Tuning a nanobody against a Uma2 family endonuclease

The target was a bacterial endonuclease of the Uma2 family, possibly a single domain of the full protein. The binding site spanned helices, strands and loops, mixing acidic side chains with nonpolar patches.

Target sequence: MTQLIRLLDPFVRGHGLGEIFPGPIDILFGEGDYLEPDLVFVSAGDAHLVTDRGVEGPPDLIVEIVSPSTAARDRGLKRDRYRLFGVPEYWVVDPHASSVEVWHFADGADACQAFASEETLQWRPRPDGPALAIDVAELVGGR

Starting nanobody: QVQLQESGGGLVQPGGSLRLSCAASGTTISLSAMGWYRQAPGKERELVASIAPSGYIKYAESVEGRFTISRDNVKNTLYLQMNSLKPEDTAMYYCRDKITDSWGQGTQVTVSS

A model of the two together, with the target as the first chain:
Amino acid sequence: MTQLIRLLDPFVRGHGLGEIFPGPIDILFGEGDYLEPDLVFVSAGDAHLVTDRGVEGPPDLIVEIVSPSTAARDRGLKRDRYRLFGVPEYWVVDPHASSVEVWHFADGADACQAFASEETLQWRPRPDGPALAIDVAELVGGR
Amino acid sequence: QVQLQESGGGLVQPGGSLRLSCAASGTTISLSAMGWYRQAPGKERELVASIAPSGYIKYAESVEGRFTISRDNVKNTLYLQMNSLKPEDTAMYYCRDKITDSWGQGTQVTVSS
Repeated sequence: MTQLIRLLDPFVRGHGLGEIFPGPIDILFGEGDYLEPDLVFVSAGDAHLVTDRGVEGPPDLIVEIVSPSTAARDRGLKRDRYRLFGVPEYWVVDPHASSVEVWHFADGADACQAFASEETLQWRPRPDGPALAIDVAELVGGR
Repeated sequence: QVQLQESGGGLVQPGGSLRLSCAASGTTISLSAMGWYRQAPGKERELVASIAPSGYIKYAESVEGRFTISRDNVKNTLYLQMNSLKPEDTAMYYCRDKITDSWGQGTQVTVSS
């Protein structure tokens, strides 16, 4: 969690791209339906979604940090729920496997790109905007 | 390639109604996060209404109770029914697919007496 904020927050703040919200934070998808992801990014253009109750609609990025006991759910049911609520980008950070899996749902429901610890993840929150190069080893291995 | 084409804007008196349409191609609107945004001169673009793939709908407070978003999955078309229009609703209205971050060209709505 701390490494996620440290890597992402200066980039989004420095470029005016939006806001990072670490958990616990409620994402409200409808009447009585919500999830509490580990980290959320809301773009500046959708800042109106952020209220006193949490995030009232799909953020631009959701990140889940998994354990062996939660991994199947985060790759299955949770992924499907985030897609169905309109979240365009979803990350599963697995410190045990030293990997990050990235879904860009514009590329299809099952389109996943996996990154090992020796690889670099390119994050571009807007199609025509700046990109952040993230060392996956720092993402999965830090405190 | 995603293409979004808005229509249905125009000039209307306060209290009147308009129905905006957004015909989509290159995307299936029932599987995407669709929304209507508006931008008045000198102001930032703001969300008016959105509908998630699940069917969850959100409205801006300023339009709730007056506007209705809907979609026709057969025609692949998004709608905005706008009732009880006020001068402050005057803006260029845009259709957006949030999943692909695609925008239409916009349709002008002008509410004046």

All structures and binding effects described here were computed, not measured. Residues are numbered sequentially along each chain, without an antibody numbering scheme. Each step edited the incumbent, the best binder so far, and was judged against it.

1. The first step made K98→S/D101→T in the binder's CDR3. K98 had formed salt bridges with target D46 and D60, hydrogen-bonded to the backbone of P58 and lain against P88. D101 had paired with target R126 and touched P127. Per the model, binding fell steeply, and the starting design remained the incumbent. The variant had no reliable docked position. Short, neutral side chains cannot replace salt bridges, but this step could not apportion the loss between the edits.

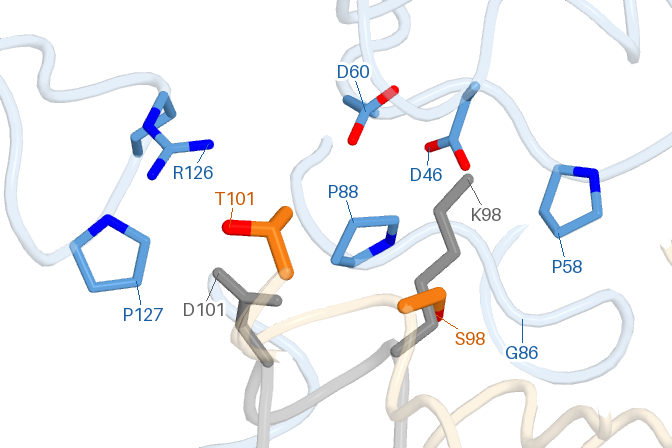
K98→S/D101→T near target D46, D60, R126 and P127, with old side chains gray, new ones orange and target residues blue. In every panel, a dashed line is a polar contact in that particular model; the discussion ignores those that don't recur across predictions.

2. L31→E replaced a CDR1 leucine that had no stable contact with the target. With this edit, the binder was predicted to bind better, and it became the incumbent. E31 made no lasting contact either. Elsewhere, binder K98 gained packing against target P58, while binder K58 left target L49. The contacts offered no clear explanation for the gain.

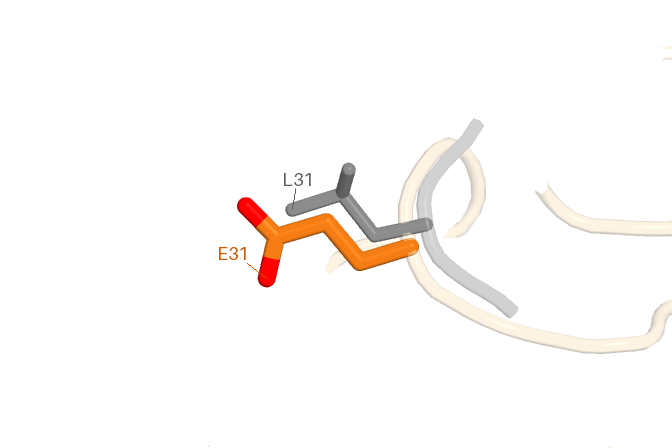
L31→E, with no target residue near enough to be drawn.

3. A52→N altered a CDR2 alanine that had rested against target F85. Carrying it, the nanobody was probably a weaker binder than the incumbent, and the edit was dropped. N52 still touched F85. A polar amide is costly to strip of water, and the phenyl ring likely offered little in return.

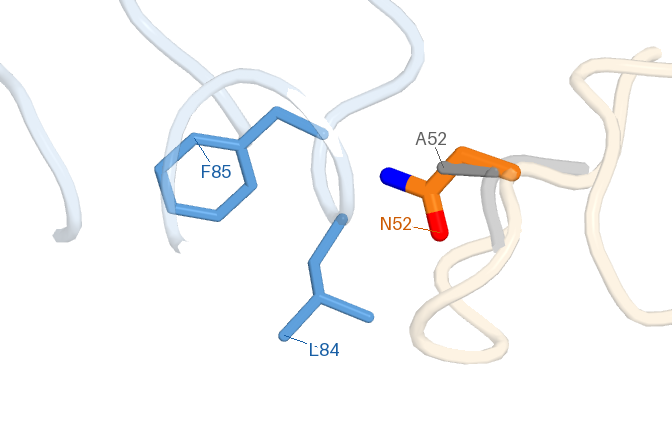
A52→N beside target L84 and F85.

4. A52→V/I99→F changed CDR2 and CDR3 together. A52 had touched target F85, and I99 had lain against target G86, P88, F105 and A106. When the pair was introduced, predicted binding improved, and both edits were kept. V52 now reached G86 as well as F85, and F99 added V87 to the isoleucine's partners. Binder P53 lost G86, and binder K58 lost its salt bridge with target E56. Larger hydrophobic side chains plausibly covered this nonpolar surface more fully, though neither edit could be credited alone.

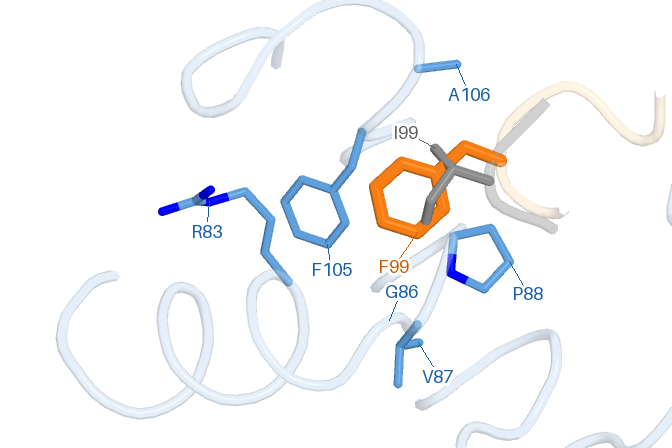
I99→F among target R83, G86, V87, P88, F105 and A106.

5. D101→Y replaced a CDR3 aspartate that, in the incumbent, touched only target P127. Modelled binding moved neither up nor down to any clear degree, and D101 stayed. The tyrosine also lay against P127, and its ring found no new partner, suggesting a peripheral position.

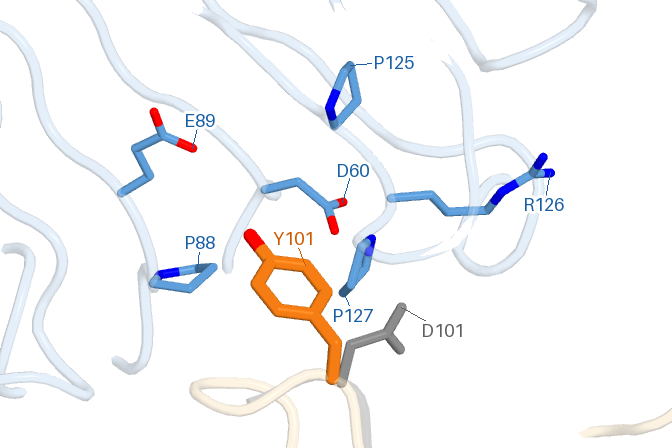
D101→Y near target P125, R126 and P127.

6. S54→I changed a CDR2 serine that had sat against target L84, hydrogen-bonding to that residue's backbone through both its own backbone and its hydroxyl. The edited binder was expected to bind better and became the incumbent. I54 gave up the hydroxyl's bond, kept the backbone pairing and packed against both L84 and F85. Nearby, binder Y56 gained contact with target E31 and D33, including a hydrogen bond to D33. Added nonpolar burial and a better-seated Y56 probably outweighed the lost bond.

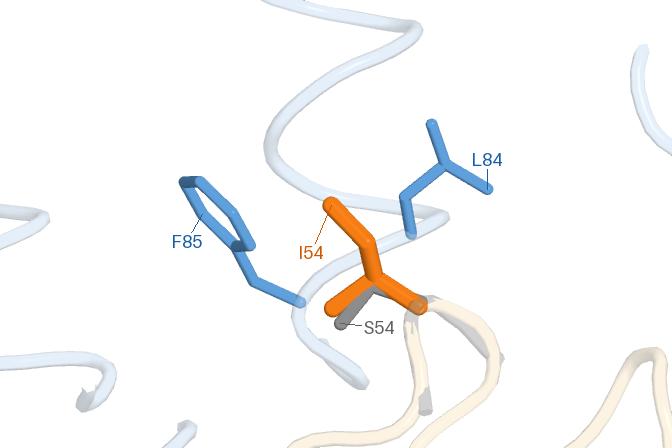
S54→I beside target L84 and F85.

7. K98→A removed the CDR3 lysine side chain that had bridged target D46 and D60, bonded to the P58 backbone and touched P88. Carrying this edit, the nanobody was predicted to be a far weaker binder, and K98 was retained. The model could no longer place the binder with confidence. This single edit implicated the lysine as an anchor, its long chain delivering a positive charge to the aspartates. Its loss could by itself account for step 1.

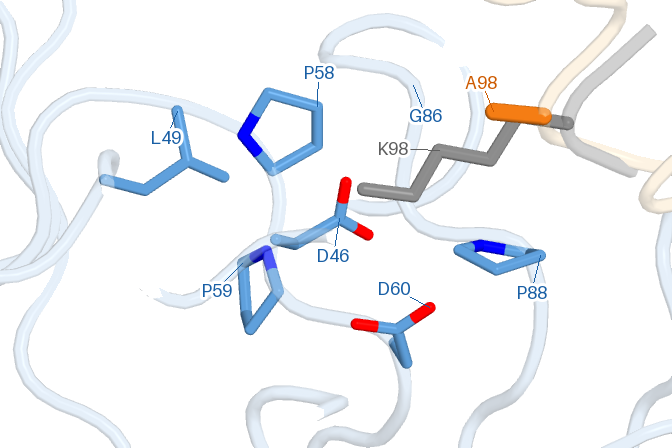
K98→A near target D46, P58, D60 and P88.

8. D101→G stripped away the CDR3 side chain that had touched target P127. When it was introduced, computed binding was left essentially unchanged, and the incumbent stood. G101 only grazed P127, while binder F99 picked up target R83. The side chain at 101 apparently contributed little.

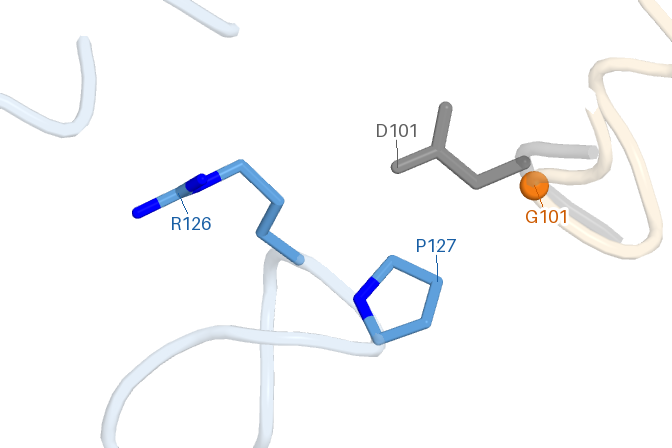
D101→G beside target R126 and P127.

9. I54→T replaced the CDR2 isoleucine that had packed against target L84 and F85 and paired with the L84 backbone. Per the model, binding declined, so I54 stayed. T54 kept the same partners, and binder V52 gained target P58, but binder Y56 lost target E31 and D33, hydrogen bond included. Threonine is branched like isoleucine but smaller and more polar. Its resemblance to serine here suggested that hydrophobic bulk at 54 helped seat this part of the loop.

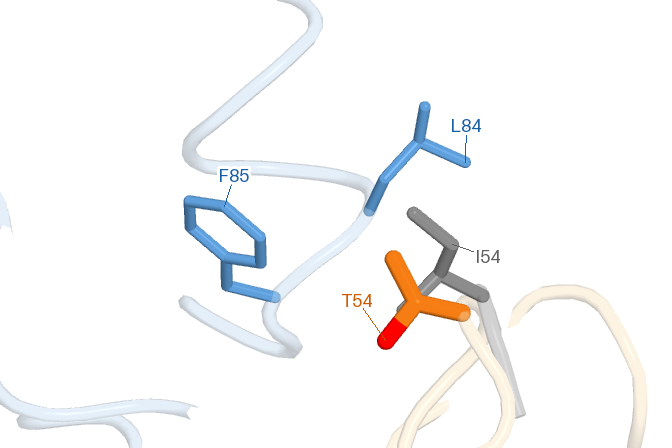
I54→T beside target L84 and F85.

10. P53→N/R96→H edited a CDR2 proline that had touched target L84 and a CDR3 arginine salt-bridged to target D46. With both edits, the binder was predicted to bind much worse, and neither was kept. The binder shifted on the target, and neither new residue held a stable contact. Losing the proline's rigidity, the arginine's charge or both could have dislodged it.

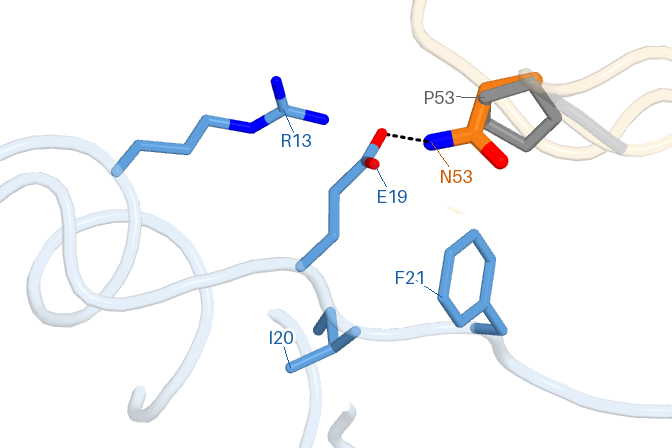
P53→N with target R13, E19, I20 and F21, the previous binder superimposed on the variant's pose.

11. A33→M lengthened a CDR1 side chain that had lain against target G86. The resulting nanobody was probably a weaker binder than the incumbent and was set aside. M33 touched target P58 instead, and the binder's framework residue Y37 lost its hydrogen bond to target D46. Glycine allows a close approach, which alanine may have suited better than the longer methionine.

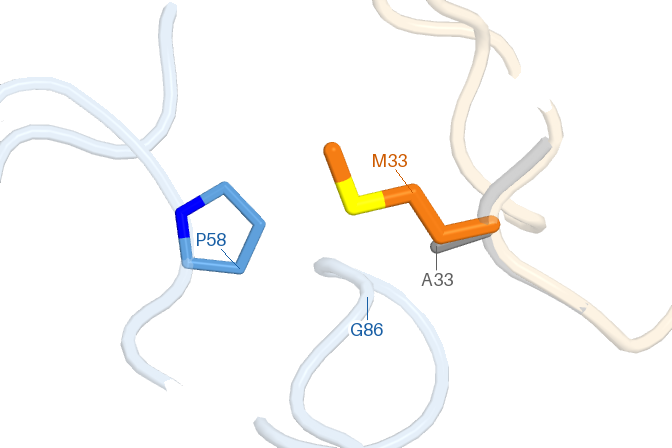
A33→M near target P58 and G86.

12. F99→W/D101→I changed the CDR3 phenylalanine that had contacted target G86, V87, P88, F105 and A106, along with the aspartate beside target P127. When the pair was introduced, predicted binding was greatly weakened, and both were rejected. W99 kept P88, F105 and A106, reached R83 and hydrogen-bonded to the G86 backbone, but no longer packed on G86 or V87. I101 still touched P127, and several contacts elsewhere rearranged. Given the tolerance at 101, an oversized indole was the likelier cause, although it was not tested alone. New contacts did not guarantee a better fit.

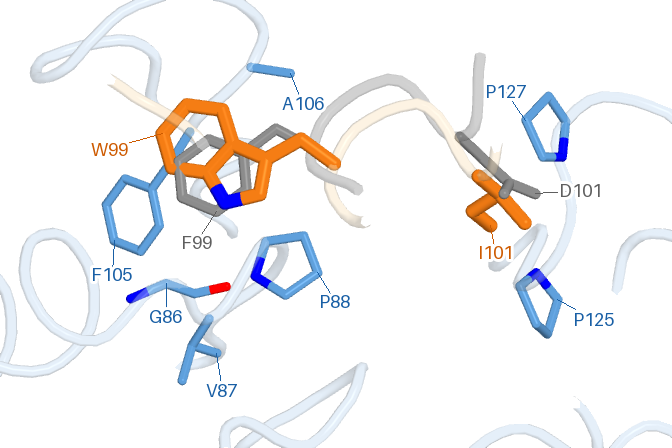
F99→W/D101→I near target G86, V87, P88, F105, A106 and P127.

13. D101→N exchanged the CDR3 carboxylate next to target P127 for an amide. Modelled binding held about level, and the incumbent was unchanged. N101 kept the P127 contact. Because the shape was nearly preserved, this indicated that the negative charge was dispensable.

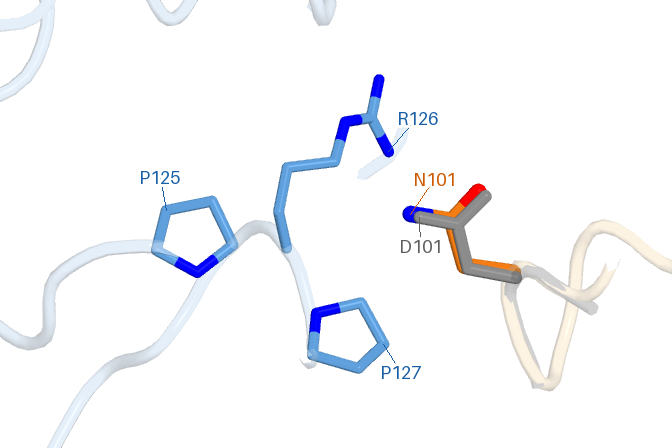
D101→N near target P125, R126 and P127.

14. R96→Y replaced the CDR3 arginine that had formed a salt bridge with target D46. The edited binder was predicted to bind about equally well, and R96 stayed. Y96 had no persistent target contact. Binder K98 gained packing on target P58, and binder D101 paired with target R126 while also nearing the like-charged D128. The arginine's bridge was apparently either minor or compensated. This pointed toward P53→N in step 10, though histidine at 96 was not cleared.

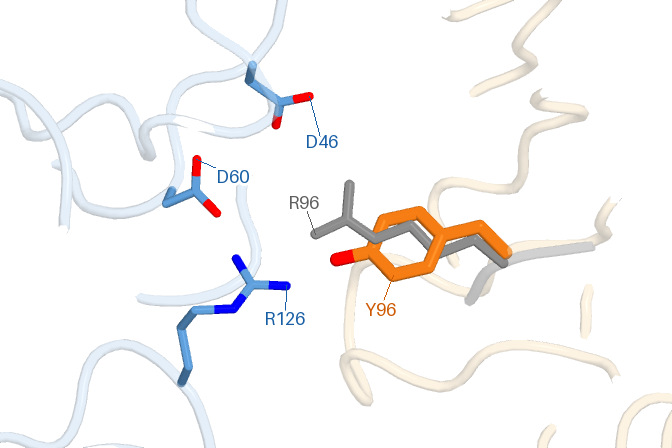
R96→Y near target D46, D60 and R126.

15. Y56→F/F99→R edited an aromatic residue in each of CDR2 and CDR3. Y56 had lain against target F29, G30, E31, D33 and F85, hydrogen-bonding to D33, while F99 had covered target G86, V87, P88, F105 and A106. Carrying both edits, the nanobody was expected to be a much weaker binder, and they were discarded. F56, lacking the hydroxyl, lost D33 and also G30. R99 kept only F105 and A106, with a hydrogen bond to the F105 backbone. Either the missing hydroxyl or a charge on a nonpolar patch could have been costly.

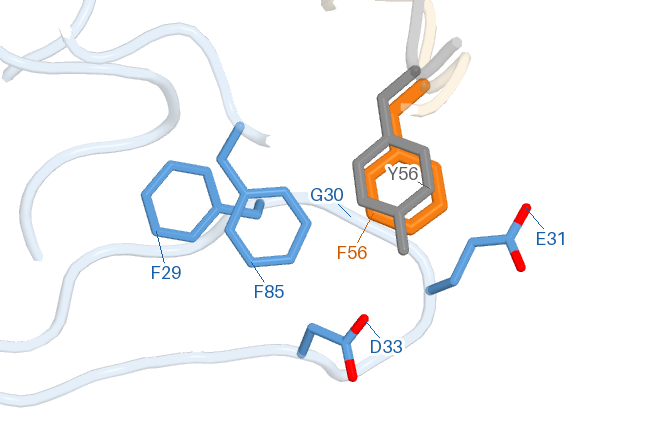
Y56→F among target F29, G30, E31, D33 and F85.

16. P53→R replaced the CDR2 proline resting on target L84. When it was introduced, predicted binding was severely weakened, and P53 was retained. No dependable pose emerged. Proline may have held the loop in shape for the neighboring backbone bond to L84, which would also fit step 10. The arginine's bulk and charge, near target R83, may have added to the cost.

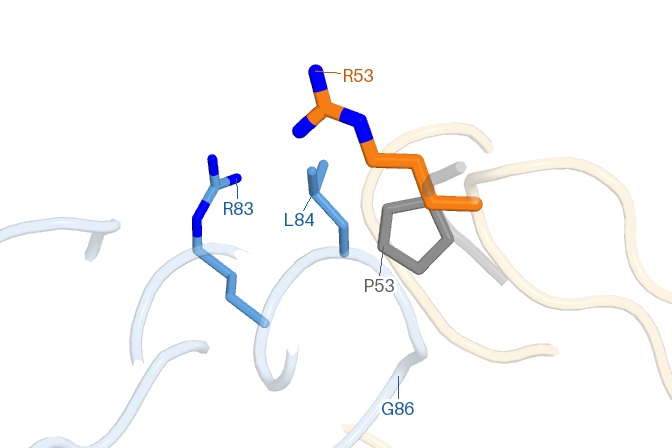
P53→R near target R83, L84 and G86.

17. K58→M changed a CDR2 lysine that had packed against target L49. Per the model, binding neither rose nor fell appreciably, and K58 stayed. M58 made the same contact. The lysine, no longer paired with target E56, had probably been using its hydrocarbon stem, which methionine could mimic.

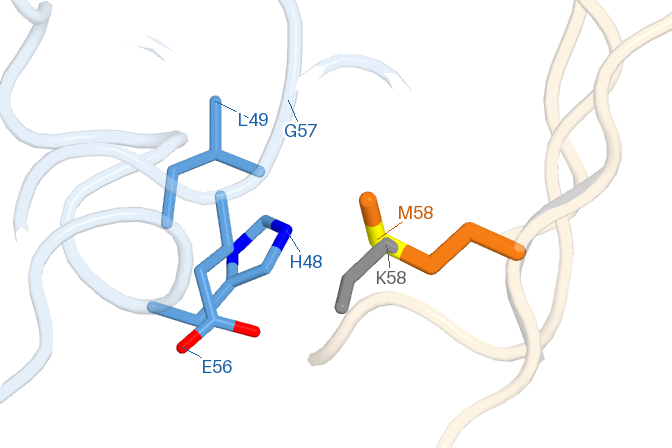
K58→M near target H48, L49, E56 and G57.

18. F99→R, now alone, replaced the CDR3 ring lying against target G86, V87, P88, F105 and A106. With this edit, the binder was predicted to bind worse, and F99 was kept. R99 again held F105 and A106 and bonded to the F105 backbone, but abandoned G86, V87 and P88. Binder K58 regained its bridge to target E56 while losing L49. The polar gains evidently did not repay the lost nonpolar packing. The larger drop in step 15 suggested that Y56→F had carried a cost of its own.

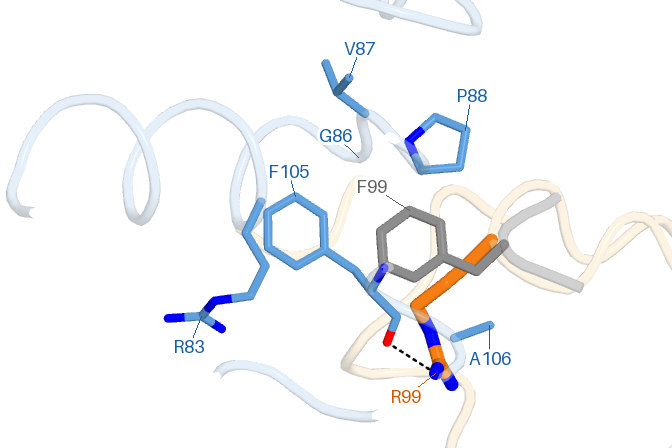
F99→R among target R83, G86, V87, P88, F105 and A106.

The best design was the incumbent from step 6, carrying L31→E/A52→V/S54→I/I99→F. It was predicted to bind far better than the start, with a confidently modelled interface.

Final nanobody: QVQLQESGGGLVQPGGSLRLSCAASGTTISESAMGWYRQAPGKERELVASIVPIGYIKYAESVEGRFTISRDNVKNTLYLQMNSLKPEDTAMYYCRDKFTDSWGQGTQVTVSS

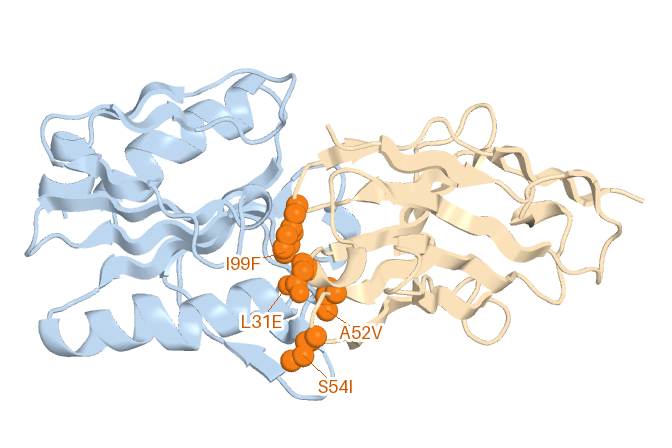
The final complex, with the target pale blue, the binder pale orange and side chains that differ from the start as orange spheres.

For this target, the predictions favored a charged anchor beside closely fitted nonpolar packing. The anchor was binder K98, engaging target D46, D60 and the P58 backbone. The target stretch from L84 to P88 was best served by binder V52, P53, I54 and F99, with F99 extending to target F105 and A106. Binder Y56 supplied a ring for target F29 and F85 and a hydroxyl for D33. A small side chain was preferred at binder position 33, and glutamate at 31 helped for reasons unknown. Binder positions 58, 96 and 101 tolerated the single substitutions tried. The predictions argued against shortening K98, replacing P53, placing polar residues at 52 or 54, enlarging A33, and putting arginine, or probably tryptophan, at 99.